# Changing a nanobody against a cupin barrel protein

The surface this nanobody covers is a patch of short strands bordered by loops rich in glycine and proline. Exposed backbone lies beside a tryptophan, a glutamate and an arginine. The target is the Cupin 2 conserved barrel domain protein from Aminomonas paucivorans, or possibly one domain of it.

Target sequence: MEDREPVVKRLKDLRCFTAPDGSHLAEVLHPHREELPGDGAFSLSWASVPPGGATLPHLLEGRTETYWYLEGSGAMTVGESRISVEAGTAVLVPPGTVQWVENPGPGTLAFLCLVSPPWTEESDRRA

Starting nanobody: QVQLQESGGGLVQPGGSLRLSCAASGSIFGIIIMGWYRQAPGKQREQVATITSDGIPYYADSVKGRFTISRDNAKNTVYLQMNSLKPEDTAVYYCNALILLDRNSRATSWGQGTQVTVSS

Predicted complex (target, then binder):
Amino acid sequence: MEDREPVVKRLKDLRCFTAPDGSHLAEVLHPHREELPGDGAFSLSWASVPPGGATLPHLLEGRTETYWYLEGSGAMTVGESRISVEAGTAVLVPPGTVQWVENPGPGTLAFLCLVSPPWTEESDRRA
Amino acid sequence: QVQLQESGGGLVQPGGSLRLSCAASGSIFGIIIMGWYRQAPGKQREQVATITSDGIPYYADSVKGRFTISRDNAKNTVYLQMNSLKPEDTAVYYCNALILLDRNSRATSWGQGTQVTVSS
């Protein structure tokens, strides 16, 4: 019954926090932190990197992380690959692969991260 | 502690050239983005040019085609070649770098600034 209603999330209503590297993060959907319909197969977060900033190099054990870039442009490292990213770019990062992104420009670089299975602190390793 | 040391500023006539250098020193695990910002009197600090860890540059529209940024990772040094200088380029130029202190931590570091004055 209650599973028939859509779950609607608006970025302006989400709690955002600033990571130690200066990036901003918000959890959009996480099946371990709220009751969500469906199979609980993924988590979704929103992130942004300020001008001249970057994320920390890291990897996810046992998780695939897919980036969908919403705004801005930058340079992403996935393992030994270097990828130009801009709004409308998708990047799938296999489990256990080091990943990070640089924002050399004057605007915000913003993106979604879809992680499957759902992200956990235990899965996130610094590289 | 990390320190950024700028050099190469000065007084130059319109149409002239200057080359700025900025060397990073101290306990450095790595350097991510390096770049140059400037601040003219009464204005906010603005990004002039930046360069990623692997050498991909960005330029503000006002300097594109006249300024060239480059970096030498072996020397932890970033350069700004400034050609065809205009009076509106007059500002204090600040070196900036995003520094990896270790695998888990980073800091933004700023230089003290070097004055560039373009006047006849």
């Amino acid at each position: 019954m209650e599973d028939r209603e859509p779950v609607v999330k608006r970025l302006k209503d989400l709690r955002c926090f600033t990571a130690p590297d200066g990036s901003h993060l918000a959890e959009v959907l996480h099946p371990h932190r709220e009751e969500l319909p469906g199979d609980g197969a993924f988590s979704l977060s929103w992130a942004s990197v300020p001008p001249g900033g970057a994320t920390l190099p890291h990897l996810l054990e046992g998780r695939t992380e897919t980036y969908w870039y919403l705004e801005g442009s930058g340079a992403m490292t996935v393992g030994e690959s270097r990828i130009s990213v801009e709004a409308g770019t998708a990047v799938l990062v296999p489990p256990g692969t080091v990943q990070w992104v640089e924002n050399p420009g004057p605007g915000t670089l913003a993106f979604l991260c879809l992680v499957s299975p759902p992200w956990t602190e235990e899965s996130d390793r610094r590289a | 502690q990390v320190q950024l040391q700028e050099s190469g500023g000065g007084l130059v006539q319109p149409g002239g050239s200057l080359r700025l250098s900025c060397a990073a020193s101290g306990s450095i695990f790595g350097i991510i983005i390096m770049g140059w910002y400037r601040q003219a009197p009464g204005k906010q600090r603005e990004q002039v040019a930046t360069i990623t860890s692997d050498g991909i540059p960005y330029y503000a529209d006002s300097v594109k085609g006249r300024f060239t940024i480059s970096r030498d990772n072996a020397k932890n040094t970033v350069y700004l070649q400034m050609n065809s200088l205009k009076p509106e380029d007059t500002a204090v130029y600040y070196c900036n770098a995003l520094i990896l202190l270790d695998r888990n931590s980073r800091a933004t570091s700023w230089g003290q600034g070097t004055q560039v004055t373009v006047s006849s």

All structures and binding effects here are computed, not measured, and may be mistaken. Numbering runs sequentially along each chain, without an antibody scheme. Each variant is compared with its parent, the best design up to that point.

## Y58N

With Y58N in CDR2, predicted affinity falls sharply. The parent's Tyr58 lies against the target's Pro104, Gly105 and Pro106, and the variant has no reliable docked position. Asparagine probably cannot replace the broad face an aromatic ring offers to prolines.

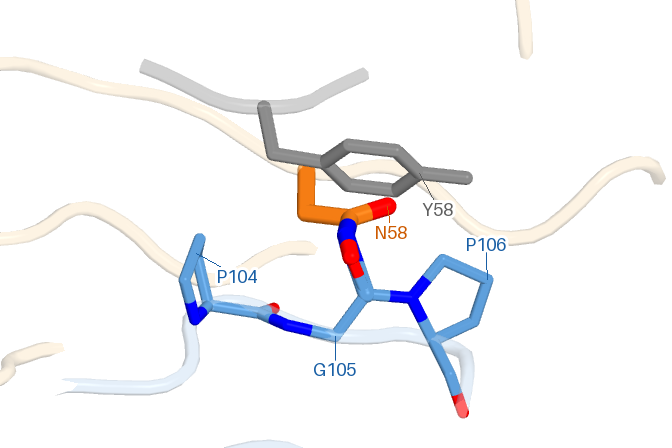
Y58N by target Pro104, Gly105 and Pro106, with the old side chain gray, the new one orange and target residues blue. Only one of the repeated predictions is pictured each time, with dashes for its possible hydrogen bonds; some don't hold up in repeat predictions, and the text doesn't count them.

## I32V

I32V in CDR1 leaves computed binding about level. Isoleucine touches the target's Ala54, Trp100 and Glu102, while the shorter valine loses Ala54, a contact that seems dispensable. The parent stays.

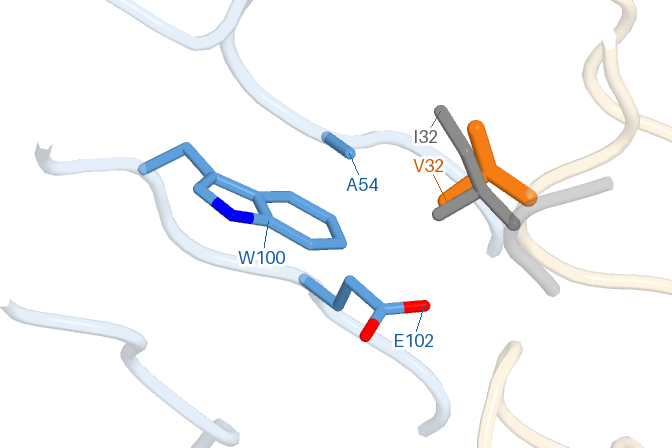
I32V beside target Ala54, Trp100 and Glu102.

## R106N

Computed binding goes up with R106N in CDR3. Arginine touches the target's Asp21, Thr55 and Leu56 and hydrogen-bonds to the backbone of Ala54 and Thr55. Asparagine keeps just Asp21, so the contacts do not explain the gain. This variant becomes the parent.

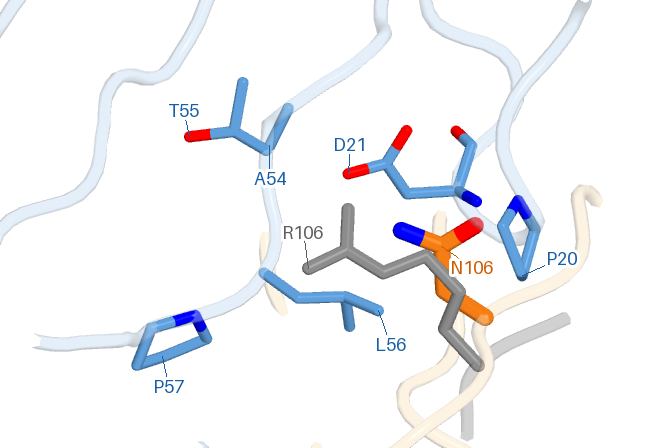
R106N near target Asp21, Ala54, Thr55 and Leu56.

## Y58D

Y58D is far inferior by the score. Tyrosine's contact with the target's Gly105 and Pro106 gives way to an uncertain binding position. As with asparagine, a small polar group seems a poor substitute for the ring.

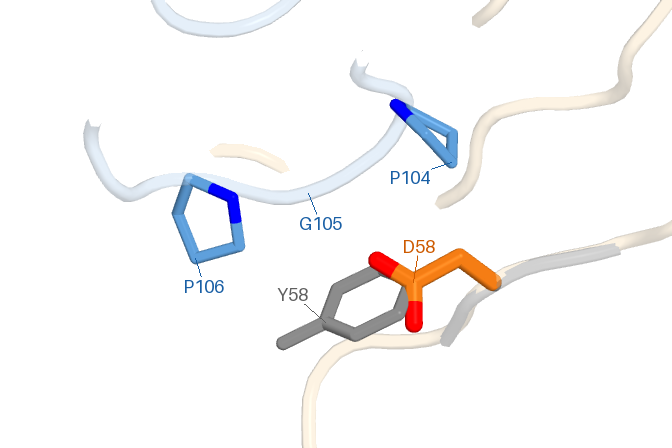
Y58D, laid onto the earlier design's pose, with target Pro104, Gly105 and Pro106.

## S53K

S53K in CDR2 is computed to be strongly unfavorable. Ser53 hydrogen-bonds to the target's Glu102 through both backbone and side chain, whereas the lysine variant cannot be placed with confidence. Opposite charges look attractive, but a long side chain may not suit this close pairing.

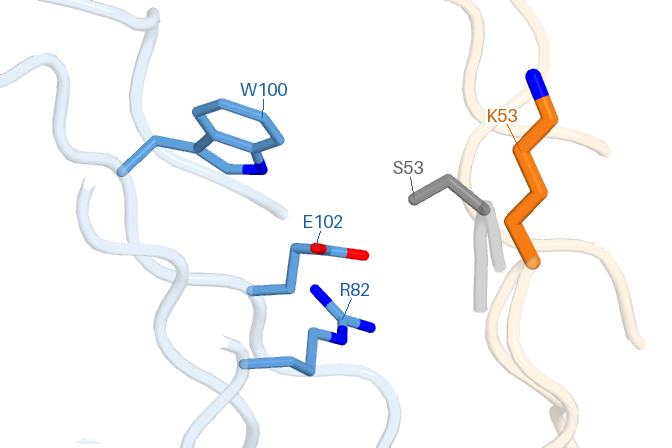
S53K among target Arg82, Trp100 and Glu102.

## D54S

Predicted affinity rises with D54S in CDR2. Aspartate forms a salt bridge with the target's Arg82 but also sits near the negative Glu102. Neutral serine still touches Arg82, and relief from repulsion plausibly outweighs the lost bridge.

Elsewhere, binder Thr52 gains target Ala75, and binder Ile56 gains Ala75 and Ser84. Binder Ile32 loses target Trp100, and framework Gln47 loses target Pro106. The change is carried forward.

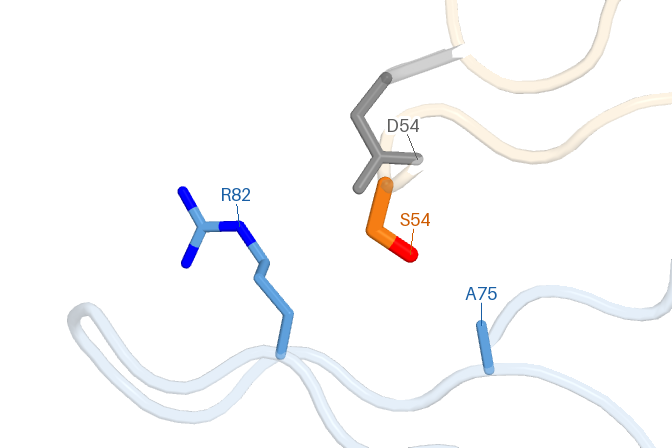
D54S next to target Ala75 and Arg82.

## N106K

N106K makes little difference to computed binding. In this parent, asparagine touches the target's Asp21 and Leu56. Lysine keeps Leu56 and trades Asp21 for a hydrogen bond to the Ala54 backbone. Since lysine is tolerated, positive charge alone is unlikely to explain arginine's lower standing. Asparagine stays.

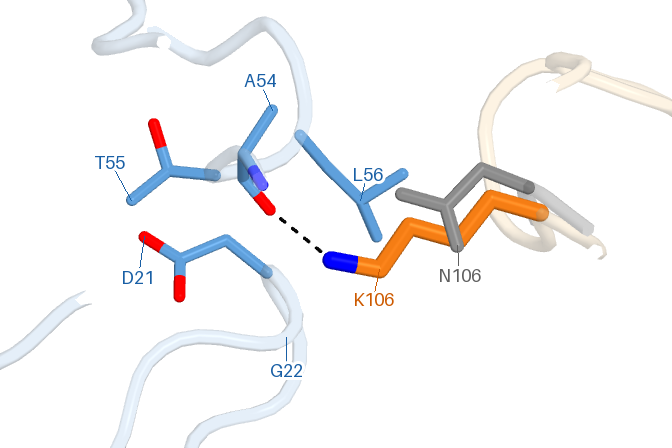
N106K near target Asp21, Ala54 and Leu56.

## I32L/R103Y

Together, I32L and R103Y are superior by the score. Leu32 keeps the target's Glu102 and exchanges Ala54 for Trp100. In CDR3, Arg103 touches the target's Arg126 and Ala127, while tyrosine touches only Ala127. The backbone of binder Ser54 also gains a hydrogen bond to target Arg82.

Nonpolar contact with the tryptophan could help, as could separating two arginines, but neither change is tested alone. Both enter the parent.

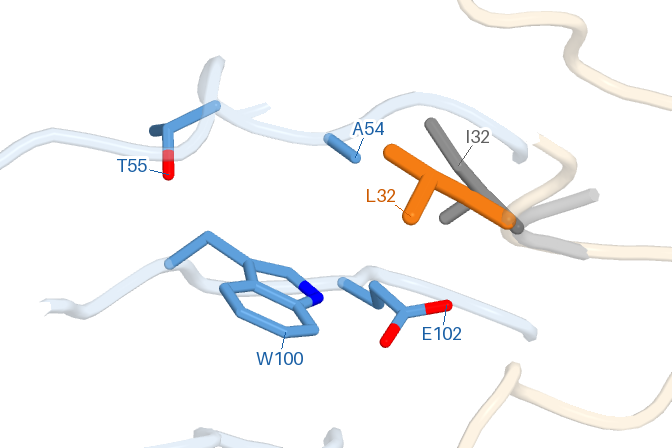
I32L with target Ala54, Trp100 and Glu102.

## L98W

Predicted affinity holds roughly steady with L98W in CDR3. Leucine rests on the target's Gly53 and Ala54, and tryptophan extends that reach to Asp21 and Leu56. Binder Leu32 gains target Ala54, but the hydrogen bond from binder Ser54 to Arg82 disappears. There seems to be room for bulk without a net reward, and leucine remains.

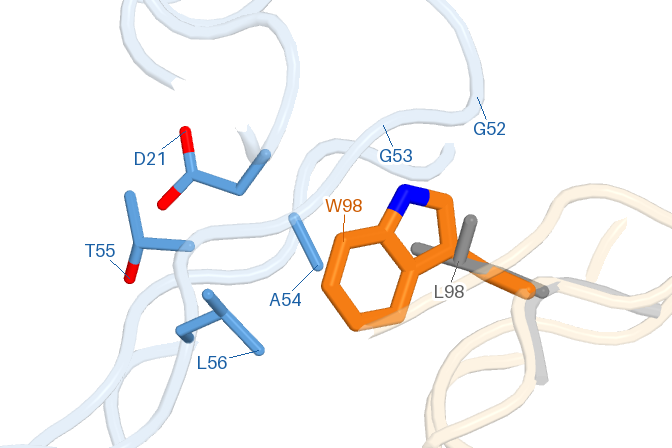
L98W over target Asp21, Gly53, Ala54 and Leu56.

## S105R

S105R in CDR3 is computed to be about neutral. Serine and arginine both only graze the target's Leu56, suggesting a peripheral position. Binder Ser54 loses its bond to Arg82 here too, at no evident cost. The parent is unchanged.

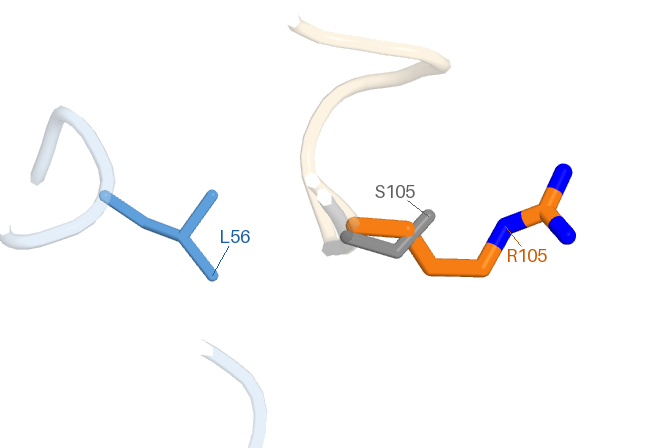
S105R near target Leu56.

## I33P/L98T

Computed binding goes down steeply with I33P/L98T. In the parent, CDR1's Ile33 contacts the target's Gly52, Glu102 and Asn103, and Leu98 covers Gly53 and Ala54. The variant finds no dependable docking arrangement. Proline may distort the loop, and threonine offers less nonpolar surface, but their effects cannot be separated.

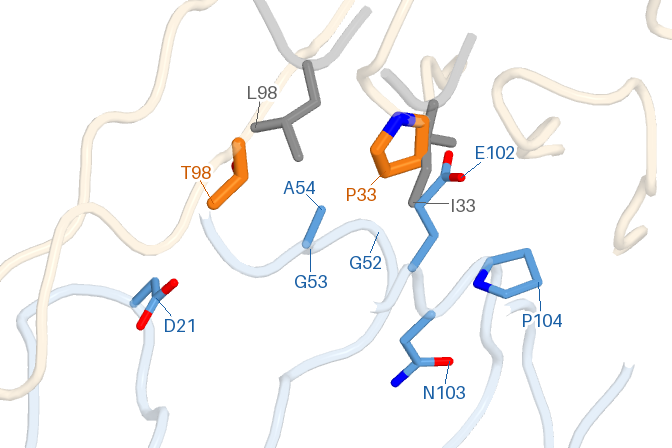
I33P/L98T by target Gly52, Gly53, Ala54, Glu102 and Asn103.

## S105E

The score hardly moves with S105E. Glutamate, like serine, just brushes the target's Leu56. Tolerance of either charge suggests that this side chain contributes little, and serine is retained.

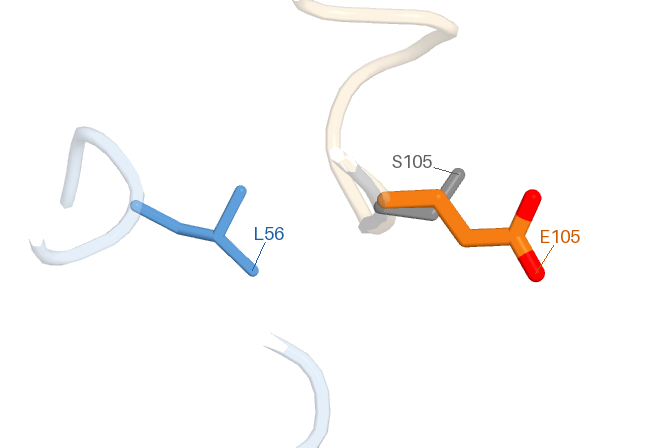
S105E near target Leu56.

## L32T/S105F

L32T/S105F is computed to be highly unfavorable. Thr32 keeps leucine's contact with the target's Trp100 but loses Glu102, while Phe105, like serine, only skims Leu56. Binder Leu100 gains target Leu56 and Trp100, and binder Asn106 bonds to the Asp21 backbone. The binder's Ser54 bond to Arg82 and Tyr103 contact with Ala127 both go.

A polar residue at 32 is a plausible cause, since position 105 has tolerated other changes, but phenylalanine is not tested separately.

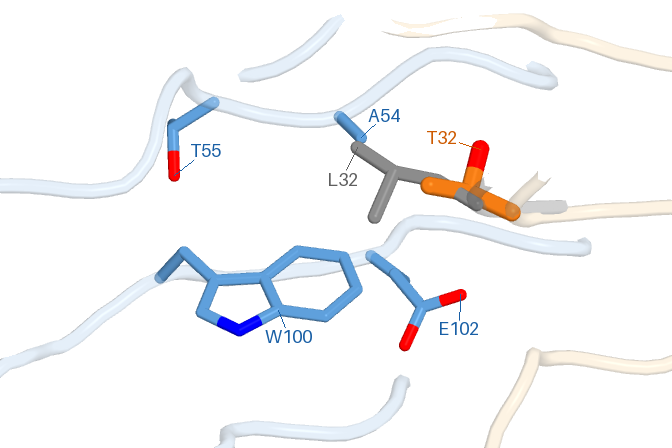
L32T beside target Trp100 and Glu102.

## S53R/Y103D

With S53R/Y103D, predicted affinity falls a long way. Arg53 reaches the target's Trp100 and keeps the backbone bond to Glu102, but serine's side-chain bond is gone. Asp103 gives up tyrosine's contact with Ala127 and finds no lasting partner. Binder Leu32 loses Trp100 and Glu102, while binder Asn104 gains target Arg126.

The result echoes S53K and suggests crowding at 53, although Y103D may share responsibility.

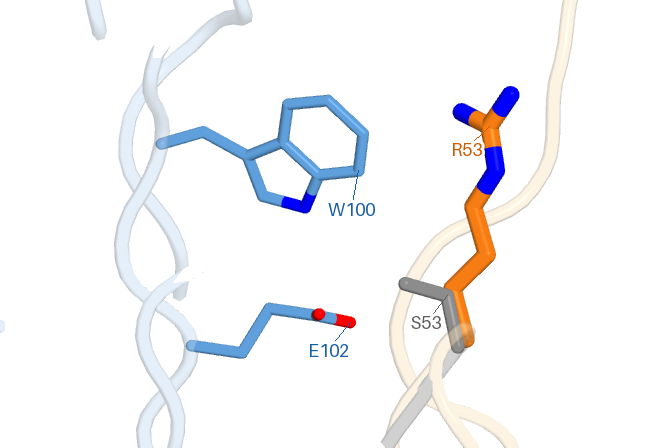
S53R with target Trp100 and Glu102.

## L98T/L100V

The CDR3 pair L98T/L100V is markedly inferior by the score. Thr98 trades leucine's cover of the target's Gly53 and Ala54 for a hydrogen bond to the Gly52 backbone. Val100 scarcely reaches target Pro57, which leucine rests against. Binder Leu32 gains target Ala54 and binder Asn106 bonds to its backbone, while the Ser54 bond to Arg82 is lost.

The new bonds apparently cannot make up for reduced nonpolar contact, though neither change is isolated.

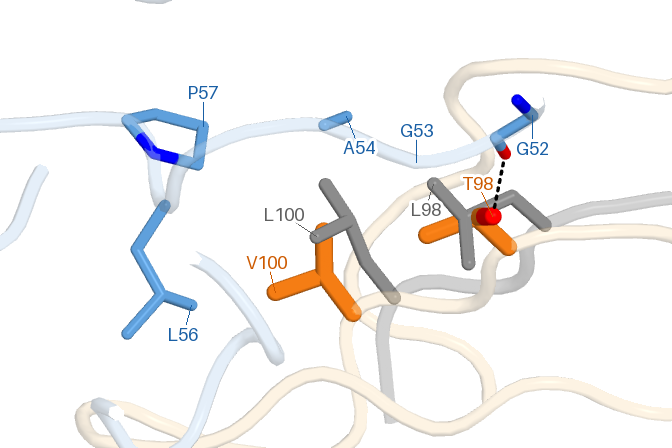
L98T/L100V by target Gly52, Gly53, Ala54 and Pro57.

## T52Y

T52Y in CDR2 sends computed binding down heavily. Threonine nestles among the target's Ala75, Glu102 and Pro104, and with tyrosine the binding position becomes uncertain. The ring is probably too large for this pocket.

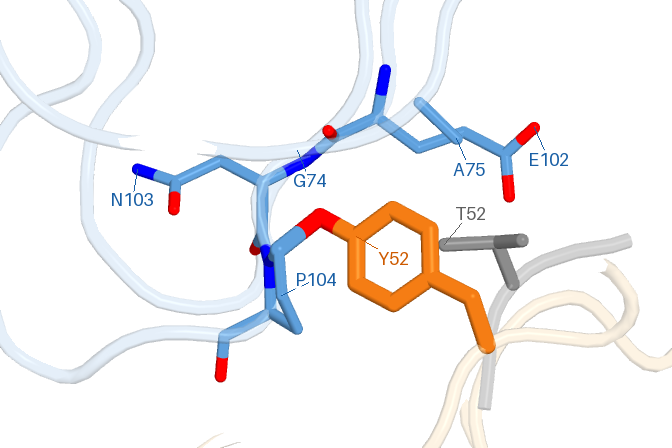
T52Y among target Ala75, Glu102 and Pro104.

## What this target wants from a binder

The best design overall carries I32L, D54S, R103Y and N106 in place of Arg106. Its predicted binding is far better than the start's, and its interface is modelled with confidence.

Final nanobody: QVQLQESGGGLVQPGGSLRLSCAASGSIFGILIMGWYRQAPGKQREQVATITSSGIPYYADSVKGRFTISRDNAKNTVYLQMNSLKPEDTAVYYCNALILLDYNSNATSWGQGTQVTVSS

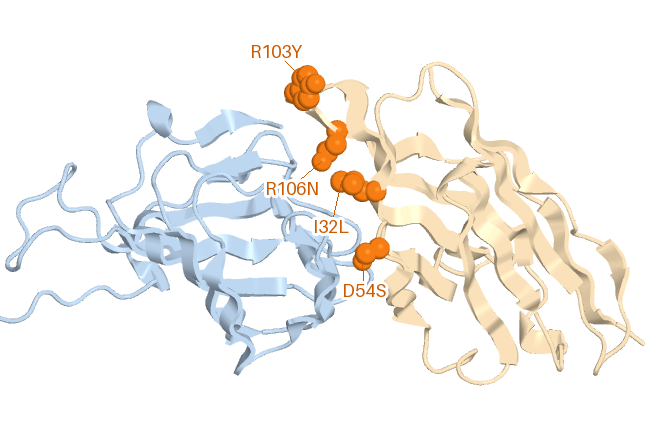
The final complex, with the target pale blue, the binder pale orange and side chains that differ from the start as orange spheres.

The predictions favor a close fit around the target's Glu102 and its Pro104 to Pro106 loop. On the binder, that means compact Thr52, hydrogen-bonding Ser53, neutral Ser54 and aromatic Tyr58. Binder Gln47 and Thr50 bond to the target's Pro104 backbone, and Ile56 meets Ala75 and Ser84, though these three are never varied.

Nonpolar side chains appear preferred at binder positions 32, 33, 98 and 100, covering the target's Trp100 and the stretch from Gly52 to Pro57. Much of that evidence comes from paired changes, as does the support for Tyr103. Position 106 does better with asparagine or lysine than with arginine, and 105 accepts either charge.

The predictions argue against a small polar residue at 58, a bulky ring at 52, a long basic side chain at 53 and aspartate at 54. Variants with threonine at 32 or 98 also score poorly, always alongside another change. Extra contacts alone are no promise of higher predicted affinity.